The target is a bacterial ribosomal protein eL8/eL30/eS12/Gadd45 domain-containing protein.

Target sequence: MSSEKNRRTANLLSICIKAGKTVRGFDSAVEAVRDGTACCVLTASDSSEKTVKEVGFYCGKFGIRHFRTELSKFDIGRLCGKETGVVAVTDKGFADGFERIISDGSQ

Starting antibody Fv, numbered sequentially along each chain: VH: QVQLVQSGAEVKKPGASVKVSCKASGYTFLLYVINWMRQAPGQGLEWMGWILPEFNIKTYADKFQGRVTFTLDTSISTAYMELSRLRSDDTAVYYCARMALELGGSFDYWGQGTLVTVSS VL: DVVMTQSPLSLPVTLGQPASISCRSSQSVVARKGLDALHWYLQKPGQSPQLLIYLVSNRGSGVPDRFSGSGSGTDFTLKISRVEAEDVGVYYCMQFAGTESTFGQGTKLEIK

Here is the predicted structure of the unmutated complex.
């Protein structure tokens, strides 16, 4: 468990939700990818392999970044009030922030 | 051992600007939102806004929009609050505080406060 | 803006007696279902504020169990079961349900 990376992700996601820059759930996220409002999609650490594959397919097809987080559905539920394995981020600035968290772990 | 240490007291004339520093230690600076408050003499606490250091994301309270600026120097774990076009009713003690997400977004550590006096 | 209204604003109390402070918000301070983003701070004379109660009813680190919080939605209460001399100061409620925070006016607790 990377507690620092999880805290960075949770902190940014909490602010992103407060700013109204997320849609939650698989169907809503895929719709946001298809209609161009998604800037990235996050999947929970315990999302099913089927869900991760399908999100990855739609994101790849439409040129949208996909990040697999270390946050569980339970962790995301604490932040947004609904357990979900999939969250689309609808703001480029926030999406760039999530990308920085992921790439920072490569060093 | 979390600590927020603020810059010293300042005396300013109306129309000037003031920049208060808040140096963090004992934790990972980038991971915690910093909030700014002030307290006029004999008055209550007033929230001014916050900044998330890692991403330079910030919100200002409406009352201060256009006069307040939050900046950072991440190399020294320091947040700054600058208030411009000072008036006498800006005389207050200014505080920084760390937001703790695990404590519901409450402020678990506060700086010691910085008195800013604005007088003609 | 969410307005937080505290009552009373001045609270003289005899040592050893209970105290109760009310905080009412102009809007719901529910951050999400089952979670009211309402916090209490104590500012002792000459000191910075310190966290007392977070999320309505959880005591901060080192806070004695004579302090308790309750409420939901728009009505919240801080109680001190037996006031001690060290409890003197100004008590603030604060909401942080959205991206902006607001404090109540403060309640000054003092010993009669």
């Amino acid at each position: 468990m990377s507690s620092e990376k999880n805290r960075r992700t949770a902190n940014l996601l909490s602010i992103c939700i407060k700013a109204g820059k997320t849609v939650r759930g698989f169907d809503s996220a895929v719709e946001a990818v298809r209609d161009g409002t998604a800037c990235c999609v996050l999947t929970a650490s315990d999302s099913s392999e089927k869900t991760v594959k399908e999100v990855g397919f739609y994101c790849g097809k439409f040129g949208i970044r996909h990040f697999r987080t270390e946050l569980s559905k339970f962790d995301i539920g604490r932040l947004c009030g609904k357990e979900t394995g999939v969250v689309a981020v609808t703001d480029k600035g926030f999406a760039d922030g999530f990308e920085r968290i992921i790439s920072d772990g490569s060093q | 051992q979390v600590q927020l240490v603020q810059s010293g007291a300042e005396v300013k004339k109306p129309g000037a600007s003031v920049k208060v520093s808040c140096k963090a230690s004992g934790y990972t600076f980038l991971l915690y939102v910093i909030n700014w408050m002030r307290q006029a003499p004999g008055q209550g606490l007033e929230w001014m806004g916050w900044i998330l250091p890692e991403f330079n994301i910030k919100t200002y309270a409406d009352k201060f929009q256009g006069r307040v600026t939050f900046t950072l120097d991440t190399s020294i774990s320091t947040a700054y609050m600058e208030l411009s076009r000072l008036r006498s009713d800006d005389t207050a003690v200014y505080y920084c505080a760390r937001m703790a997400l695990e404590l519901g977004g409450s402020f678990d550590y506060w700086g010691q406060g910085t008195l800013v006096t604005v007088s003609s | 803006d969410v307005v937080m209204t505290q009552s009373p604003l001045s609270l003289p109390v005899t040592l050893g007696q209970p105290a109760s402070i009310s905080c009412r918000s102009s809007q719901s301070v529910v951050a999400r279902k089952g979670l009211d983003a309402l916090h209490w701070y104590l500012q002792k004379p000459g000191q910075s504020p310190q966290l007392l109660i977070y999320l309505v009813s959880n005591r901060g680190s080192g806070v004695p169990d004579r302090f308790s919080g309750s409420g939901s939605g728009t009505d919240f209460t801080l109680k001190i079961s037996r006031v001690e001399a060290e409890d003197v100061g100004v008590y603030y409620c604060m909401q942080f349900a959205g991206t902006e925070s607001t404090f109540g006016q403060g309640t000054k607790l003092e010993i009669k």

All structures and outcomes here are computed predictions, and none has been measured.

Variant 1 combines VH E54→Q in CDR-H2 with VL G98→W in CDR-L3. The starting design, which serves as the baseline, cannot be placed reliably on the target, so the old residues' contacts are unknown. Does the pair help or harm binding?

Result: It harms predicted binding, and neither mutation is kept. The variant's placement is also uncertain. One mutation removes a negative charge and the other puts a bulky ring at a flexible position, but their effects cannot be separated.

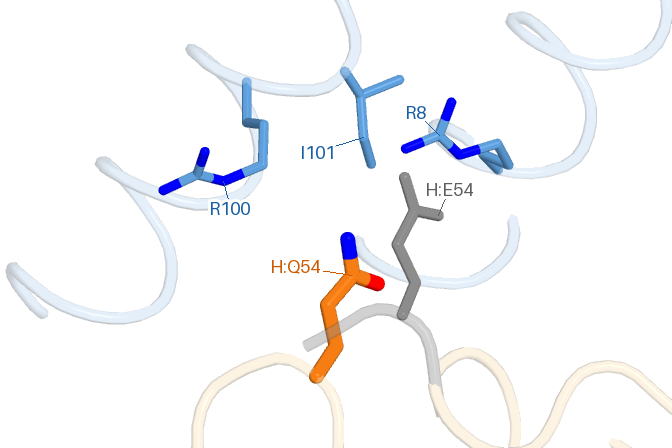
VH E54→Q is shown with target R8, R100 and I101, with the old side chain in gray, the new one in orange and the target's residues in blue. Only one of the repeated predictions is pictured each time, with dashes for its possible hydrogen bonds; the text counts only contacts that most of the models share.

Variant 2 pairs VH Y32→E in CDR-H1 with VL T99→Y in CDR-L3. Neither old residue has a known partner on the target. With these mutations, is binding tightened or loosened?

Result: Loosened, by the look of the prediction, so the baseline stands. VH trades an aromatic ring for a charge while VL gains a ring. Without a dependable structure, either could be responsible.

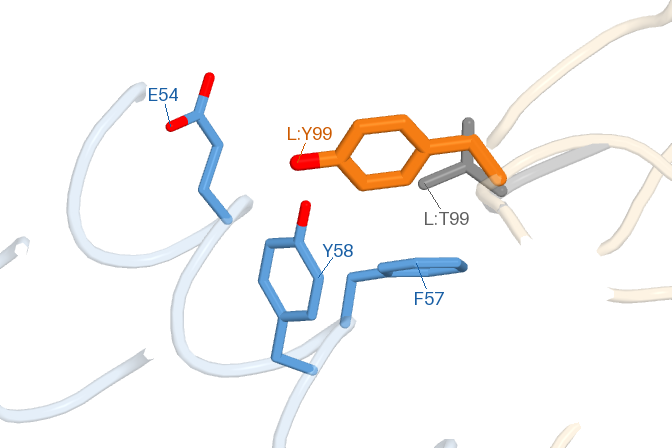
VL T99→Y is shown with target E54, F57 and Y58, with the old binder laid onto the new pose.

Variant 3 makes VH L101→P in CDR-H3, replacing a leucine whose contacts are unresolved. If it were made, would it lose grip on the target?

Result: Yes, its grip is expected to loosen, and leucine stays. Proline restricts the backbone and offers less hydrophobic reach. Either could matter, though there are no trustworthy contacts to confirm it.

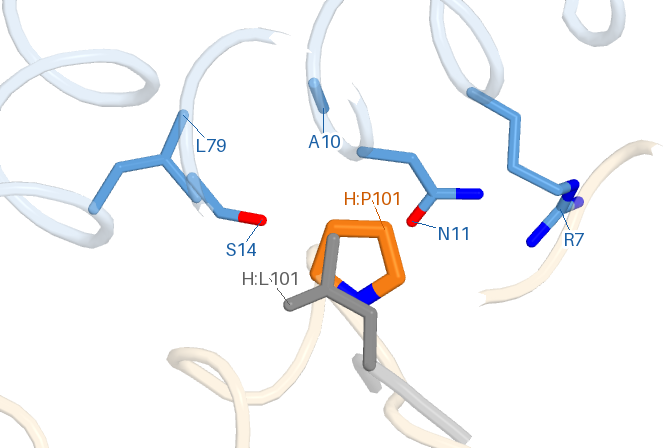
VH L101→P is shown with target R7, A10, N11, S14 and L79.

Variant 4 makes VL G98→R, putting a long, positive side chain in place of a CDR-L3 glycine with no established contacts. Does it represent an improvement in binding?

Result: No; predicted binding is neither better nor worse, and glycine is retained. The binding geometry remains uncertain, but the position appears to tolerate a much larger residue.

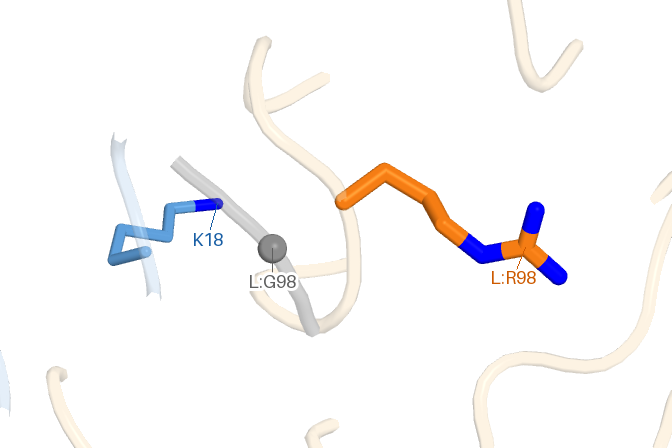
VL G98→R is shown with target K18, with the old binder overlaid on the new pose.

Variant 5 makes VH L31→F in CDR-H1, where the leucine's partners, if any, are unknown. Does this make the antibody a weaker binder?

Result: Yes, weaker in the prediction, and the mutation is dropped. A larger, stiffer hydrophobic group seems not to suit this position, but the modelled complex is too uncertain to say why.

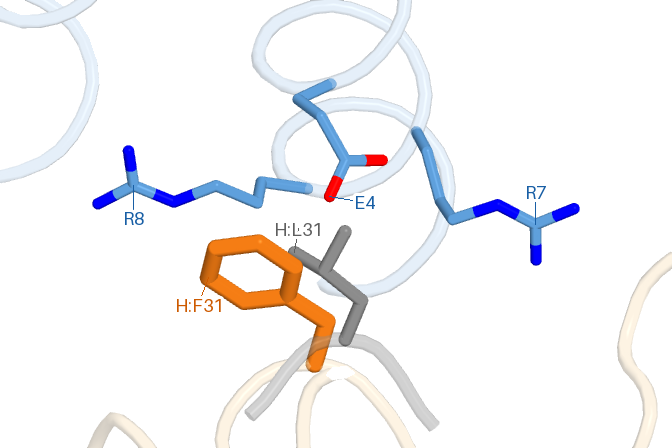
VH L31→F is shown with target E4, R7 and R8.

Variant 6 makes VH E102→D in CDR-H3, shortening a glutamate that has no assigned target contact. Does this help or harm binding?

Result: It harms computed binding, so glutamate stays. Because the charge is preserved, the loss may reflect shorter reach or an altered loop shape. No reliable contacts distinguish the two.

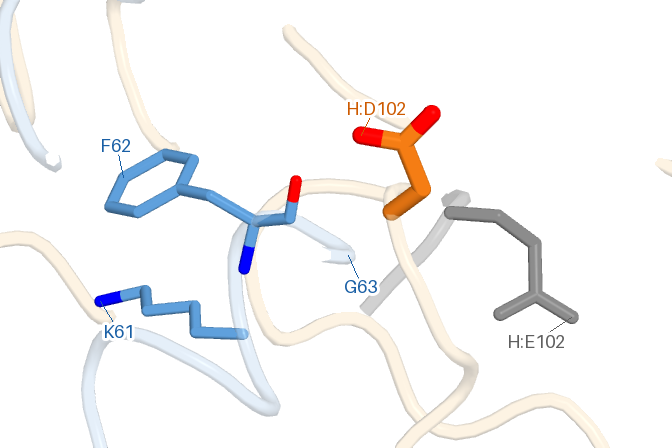
VH E102→D is shown with target K61, F62 and G63, with the old binder laid onto the new pose.

Variant 7 makes VH I57→A in CDR-H2. What the isoleucine touches in the baseline is unclear. Is binding tightened or loosened?

Result: Loosened, according to the model, and isoleucine is retained. Trimming it to a methyl group may remove useful hydrophobic surface, an inference from chemistry alone because the variant has no settled placement.

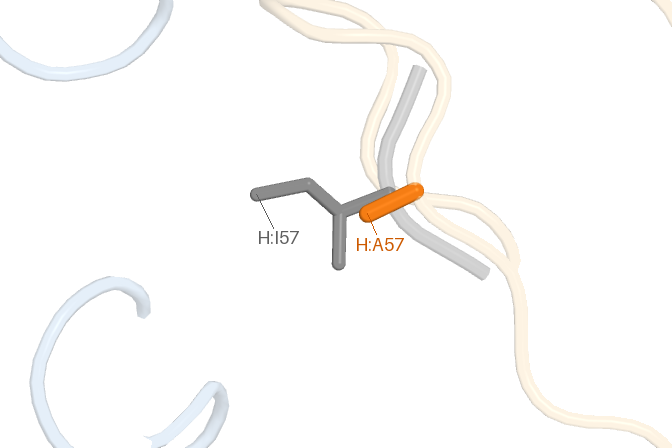
VH I57→A is shown with the old binder laid onto the new pose and no target residue near enough to draw.

Variant 8 makes VL S101→D in CDR-L3, exchanging a small, neutral residue of unknown contacts for an acidic one. If it were made, would it lose grip on the target?

Result: No, its grip is predicted to tighten greatly, and it becomes the baseline. The antibody now takes a well-defined position, with VL D101 forming a salt bridge to target K18. Serine cannot balance a lysine's positive charge as aspartate can, so this pairing probably anchors the loop.

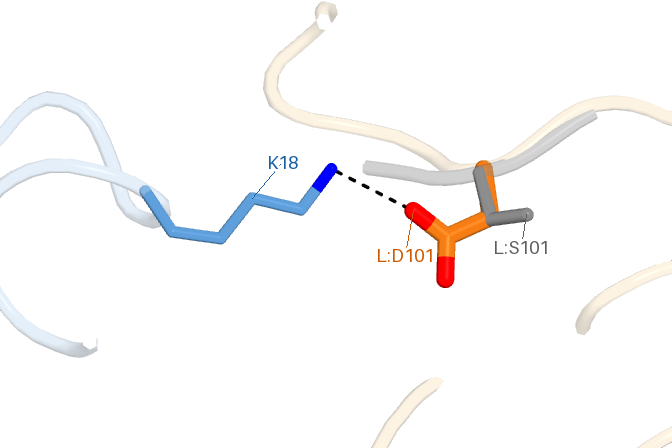
VL S101→D is shown with target K18, with the old binder superimposed on the new pose.

Variant 9 makes VL F96→E in CDR-L3. The phenylalanine rests against target K18 and hydrogen-bonds to it through the backbone. Is this an improvement in binding?

Result: No; modelled binding is about the same, and phenylalanine stays. VL E96 replaces those contacts with a salt bridge to target K18. VH W50 gains contact with target A19, and VH M99 with target K18. However, VL G98 loses its backbone hydrogen bond to that lysine, and VL K33 approaches the similarly charged target R78. The gains and losses plausibly cancel.

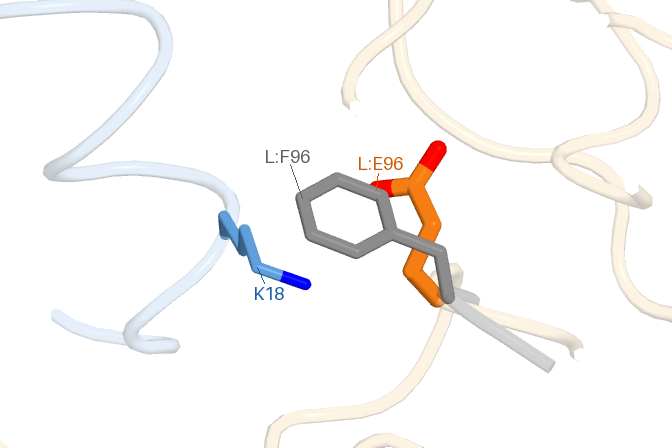
VL F96→E is shown with target K18.

Variant 10 makes VH L31→E in CDR-H1. In the current baseline, the leucine has no consistent contact with the target. Does the mutation make the antibody a weaker binder?

Result: No, a stronger one by prediction, and this becomes the baseline. VH E31 forms a salt bridge with target R7, and VH W50 gains contact with target A19. Target E4 brings a like charge nearby, but attraction to the arginine apparently outweighs it. Neither leucine nor the phenylalanine of variant 5 can offer that pairing.

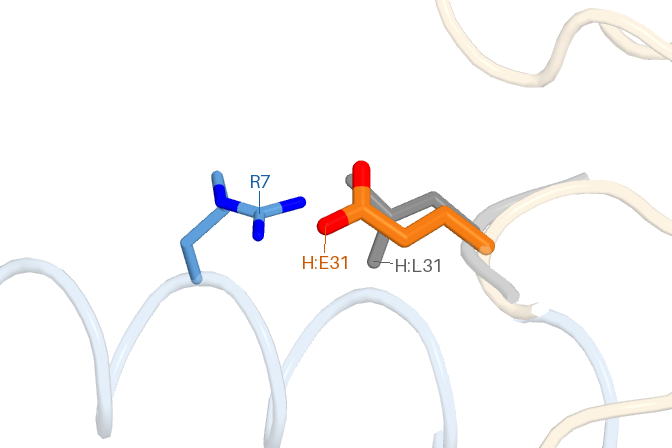
VH L31→E is shown with target R7.

Variant 11 combines VL R32→A and VL K33→N in CDR-L1. VL R32 lies against target R78 and hydrogen-bonds to its backbone, bringing their positive charges close. VL K33 has no lasting target contact. Does the pair help or harm binding?

Result: It helps predicted binding, and both mutations enter the baseline. VL A32 nestles against target C80 and makes a backbone-to-backbone hydrogen bond with target G81, while VL N33 only grazes target R78, L79 and G81. Less positive charge near the target's arginine and a closer fit are likely reasons, though neither mutation can be credited alone.

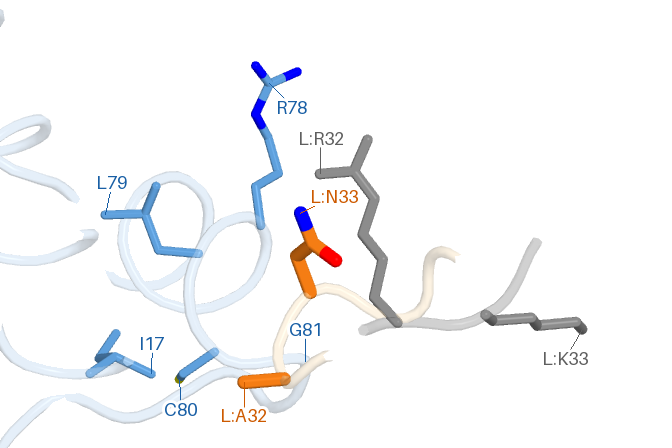
VL R32→A and VL K33→N are shown with target I17, R78, L79, C80 and G81, with the old binder laid onto the new pose.

Variant 12 combines VL A32→N in CDR-L1 with VL D101→E in CDR-L3. The alanine contacts target C80 and G81, and the aspartate pairs with target K18. Is binding tightened or loosened?

Result: Loosened, as modelled, so the baseline is unchanged. VL N32 keeps the alanine's contacts and adds target I17, while VL E101 keeps the salt bridge. The contacts therefore do not explain the loss. Either larger side chain might fit less comfortably.

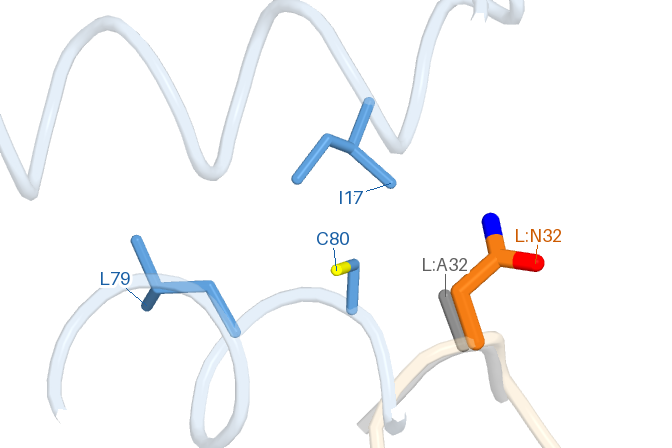
VL A32→N is shown with target I17, L79 and C80.

Variant 13 makes VL T99→N in CDR-L3. The threonine lightly brushes target K18, A19 and G20. If this variant were made, would it lose grip on the target?

Result: Yes, its grip is predicted to loosen, and threonine stays. Asparagine skims the same residues, so the contacts reveal no clear cause. Threonine's branched shape and methyl group may better suit the loop or the small target residues beside it.

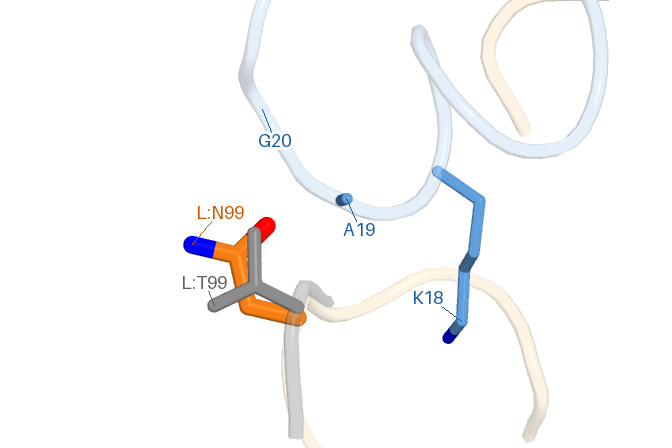
VL T99→N is shown with target K18, A19 and G20.

Variant 14 makes VL G98→L in CDR-L3, where the glycine's backbone hydrogen-bonds to target K18. Does it represent an improvement in binding?

Result: No; computed binding is essentially level, and the mutation is not carried forward. VL L98 preserves the hydrogen bond, and neighbouring VL T99 settles against target A19. An interaction made through the backbone may depend little on the side chain, which also fits the neutral outcome with arginine.

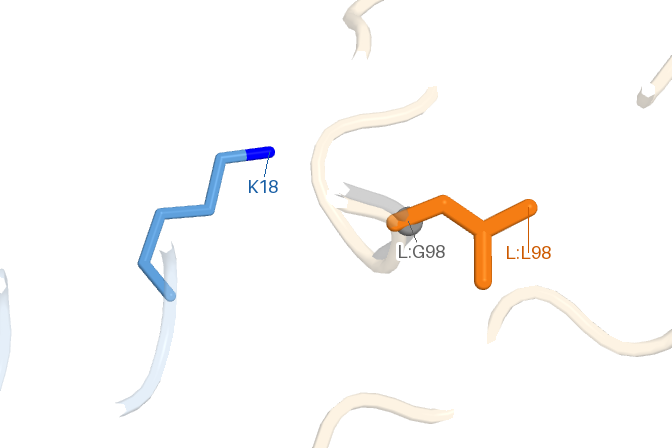
VL G98→L is shown with target K18.

Variant 15 makes VL T99→D, again replacing the CDR-L3 threonine at the fringe of target K18, A19 and G20. Does this make the antibody a weaker binder?

Result: Yes, it is expected to be weaker, and the baseline stands. VL D99 retains only a glancing contact with target K18 and forms no salt bridge. As with asparagine, losing threonine's shape may be the cost, here perhaps compounded by a charge without a partner.

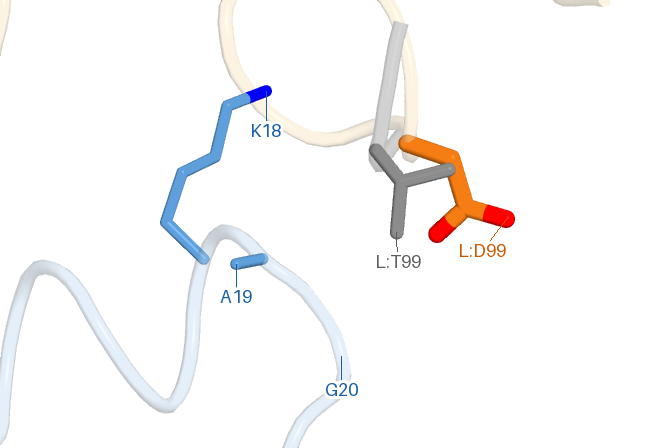
VL T99→D is shown with target K18, A19 and G20.

Variant 16 makes VH L52→Y in CDR-H2, where the leucine sits against target I15. Does this help or harm binding?

Result: It helps predicted binding, and the variant becomes the baseline. VH Y52 covers both target L12 and I15, and VL T99 gains packing against target A19. The broader ring probably suits this site because it spans two hydrophobic side chains about one helical turn apart.

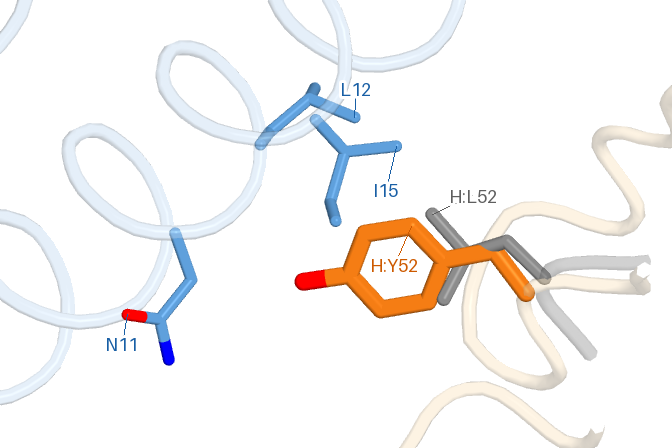
VH L52→Y is shown with target N11, L12 and I15.

Variant 16 is the best design overall, with far better predicted binding than the start and a confidently modelled interface. It carries VH L31→E, VH L52→Y, VL R32→A, VL K33→N and VL S101→D.

Final sequence: VH: QVQLVQSGAEVKKPGASVKVSCKASGYTFLEYVINWMRQAPGQGLEWMGWIYPEFNIKTYADKFQGRVTFTLDTSISTAYMELSRLRSDDTAVYYCARMALELGGSFDYWGQGTLVTVSS VL: DVVMTQSPLSLPVTLGQPASISCRSSQSVVAANGLDALHWYLQKPGQSPQLLIYLVSNRGSGVPDRFSGSGSGTDFTLKISRVEAEDVGVYYCMQFAGTEDTFGQGTKLEIK

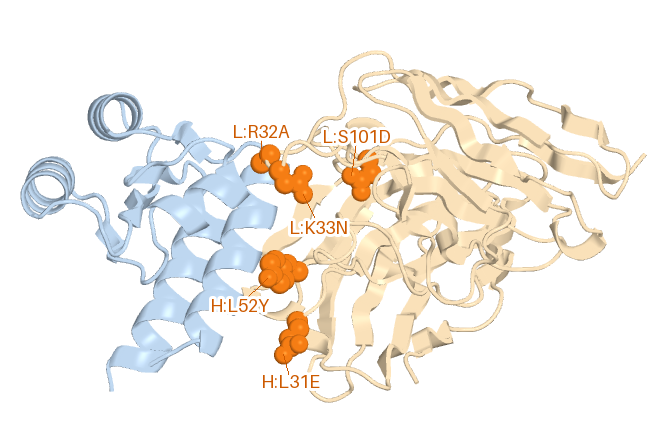
The whole final complex is shown with the target in pale blue, the binder in pale orange and the side chains that differ from the start as orange spheres.

The predictions favor, above all, an acidic partner for target K18. Aspartate at VL 101 supplies it, supported by backbone hydrogen bonds from VL F96 and VL G98. They also favor glutamate at VH 31, facing target R7. VH E54 makes a similar salt bridge with target R8 and a backbone hydrogen bond to target R100, although no variant isolates its contribution.

Alongside these charges, the predictions favor hydrophobic and aromatic side chains over the target's helices. VH V33, W50, Y52, M99 and L101 gather around target I15, with the tyrosine extending to target L12 and the leucine to target N11 and S14. VH F55 lies against target L12, G97, R100 and I101, and VH I57 against target G93 and F94. In VL, the preferred choices are threonine at 99 beside target A19, and the uncharged pair of alanine at 32 and asparagine at 33, with the alanine against target C80.

The predictions argue against proline at VH 101, alanine at VH 57, phenylalanine at VH 31, aspartate at VH 102, and asparagine or aspartate at VL 99. Positive charge near target R78 is probably also best avoided. Extra bulk at VL 98, or a second acid for target K18 at VL 96, brings no clear predicted gain.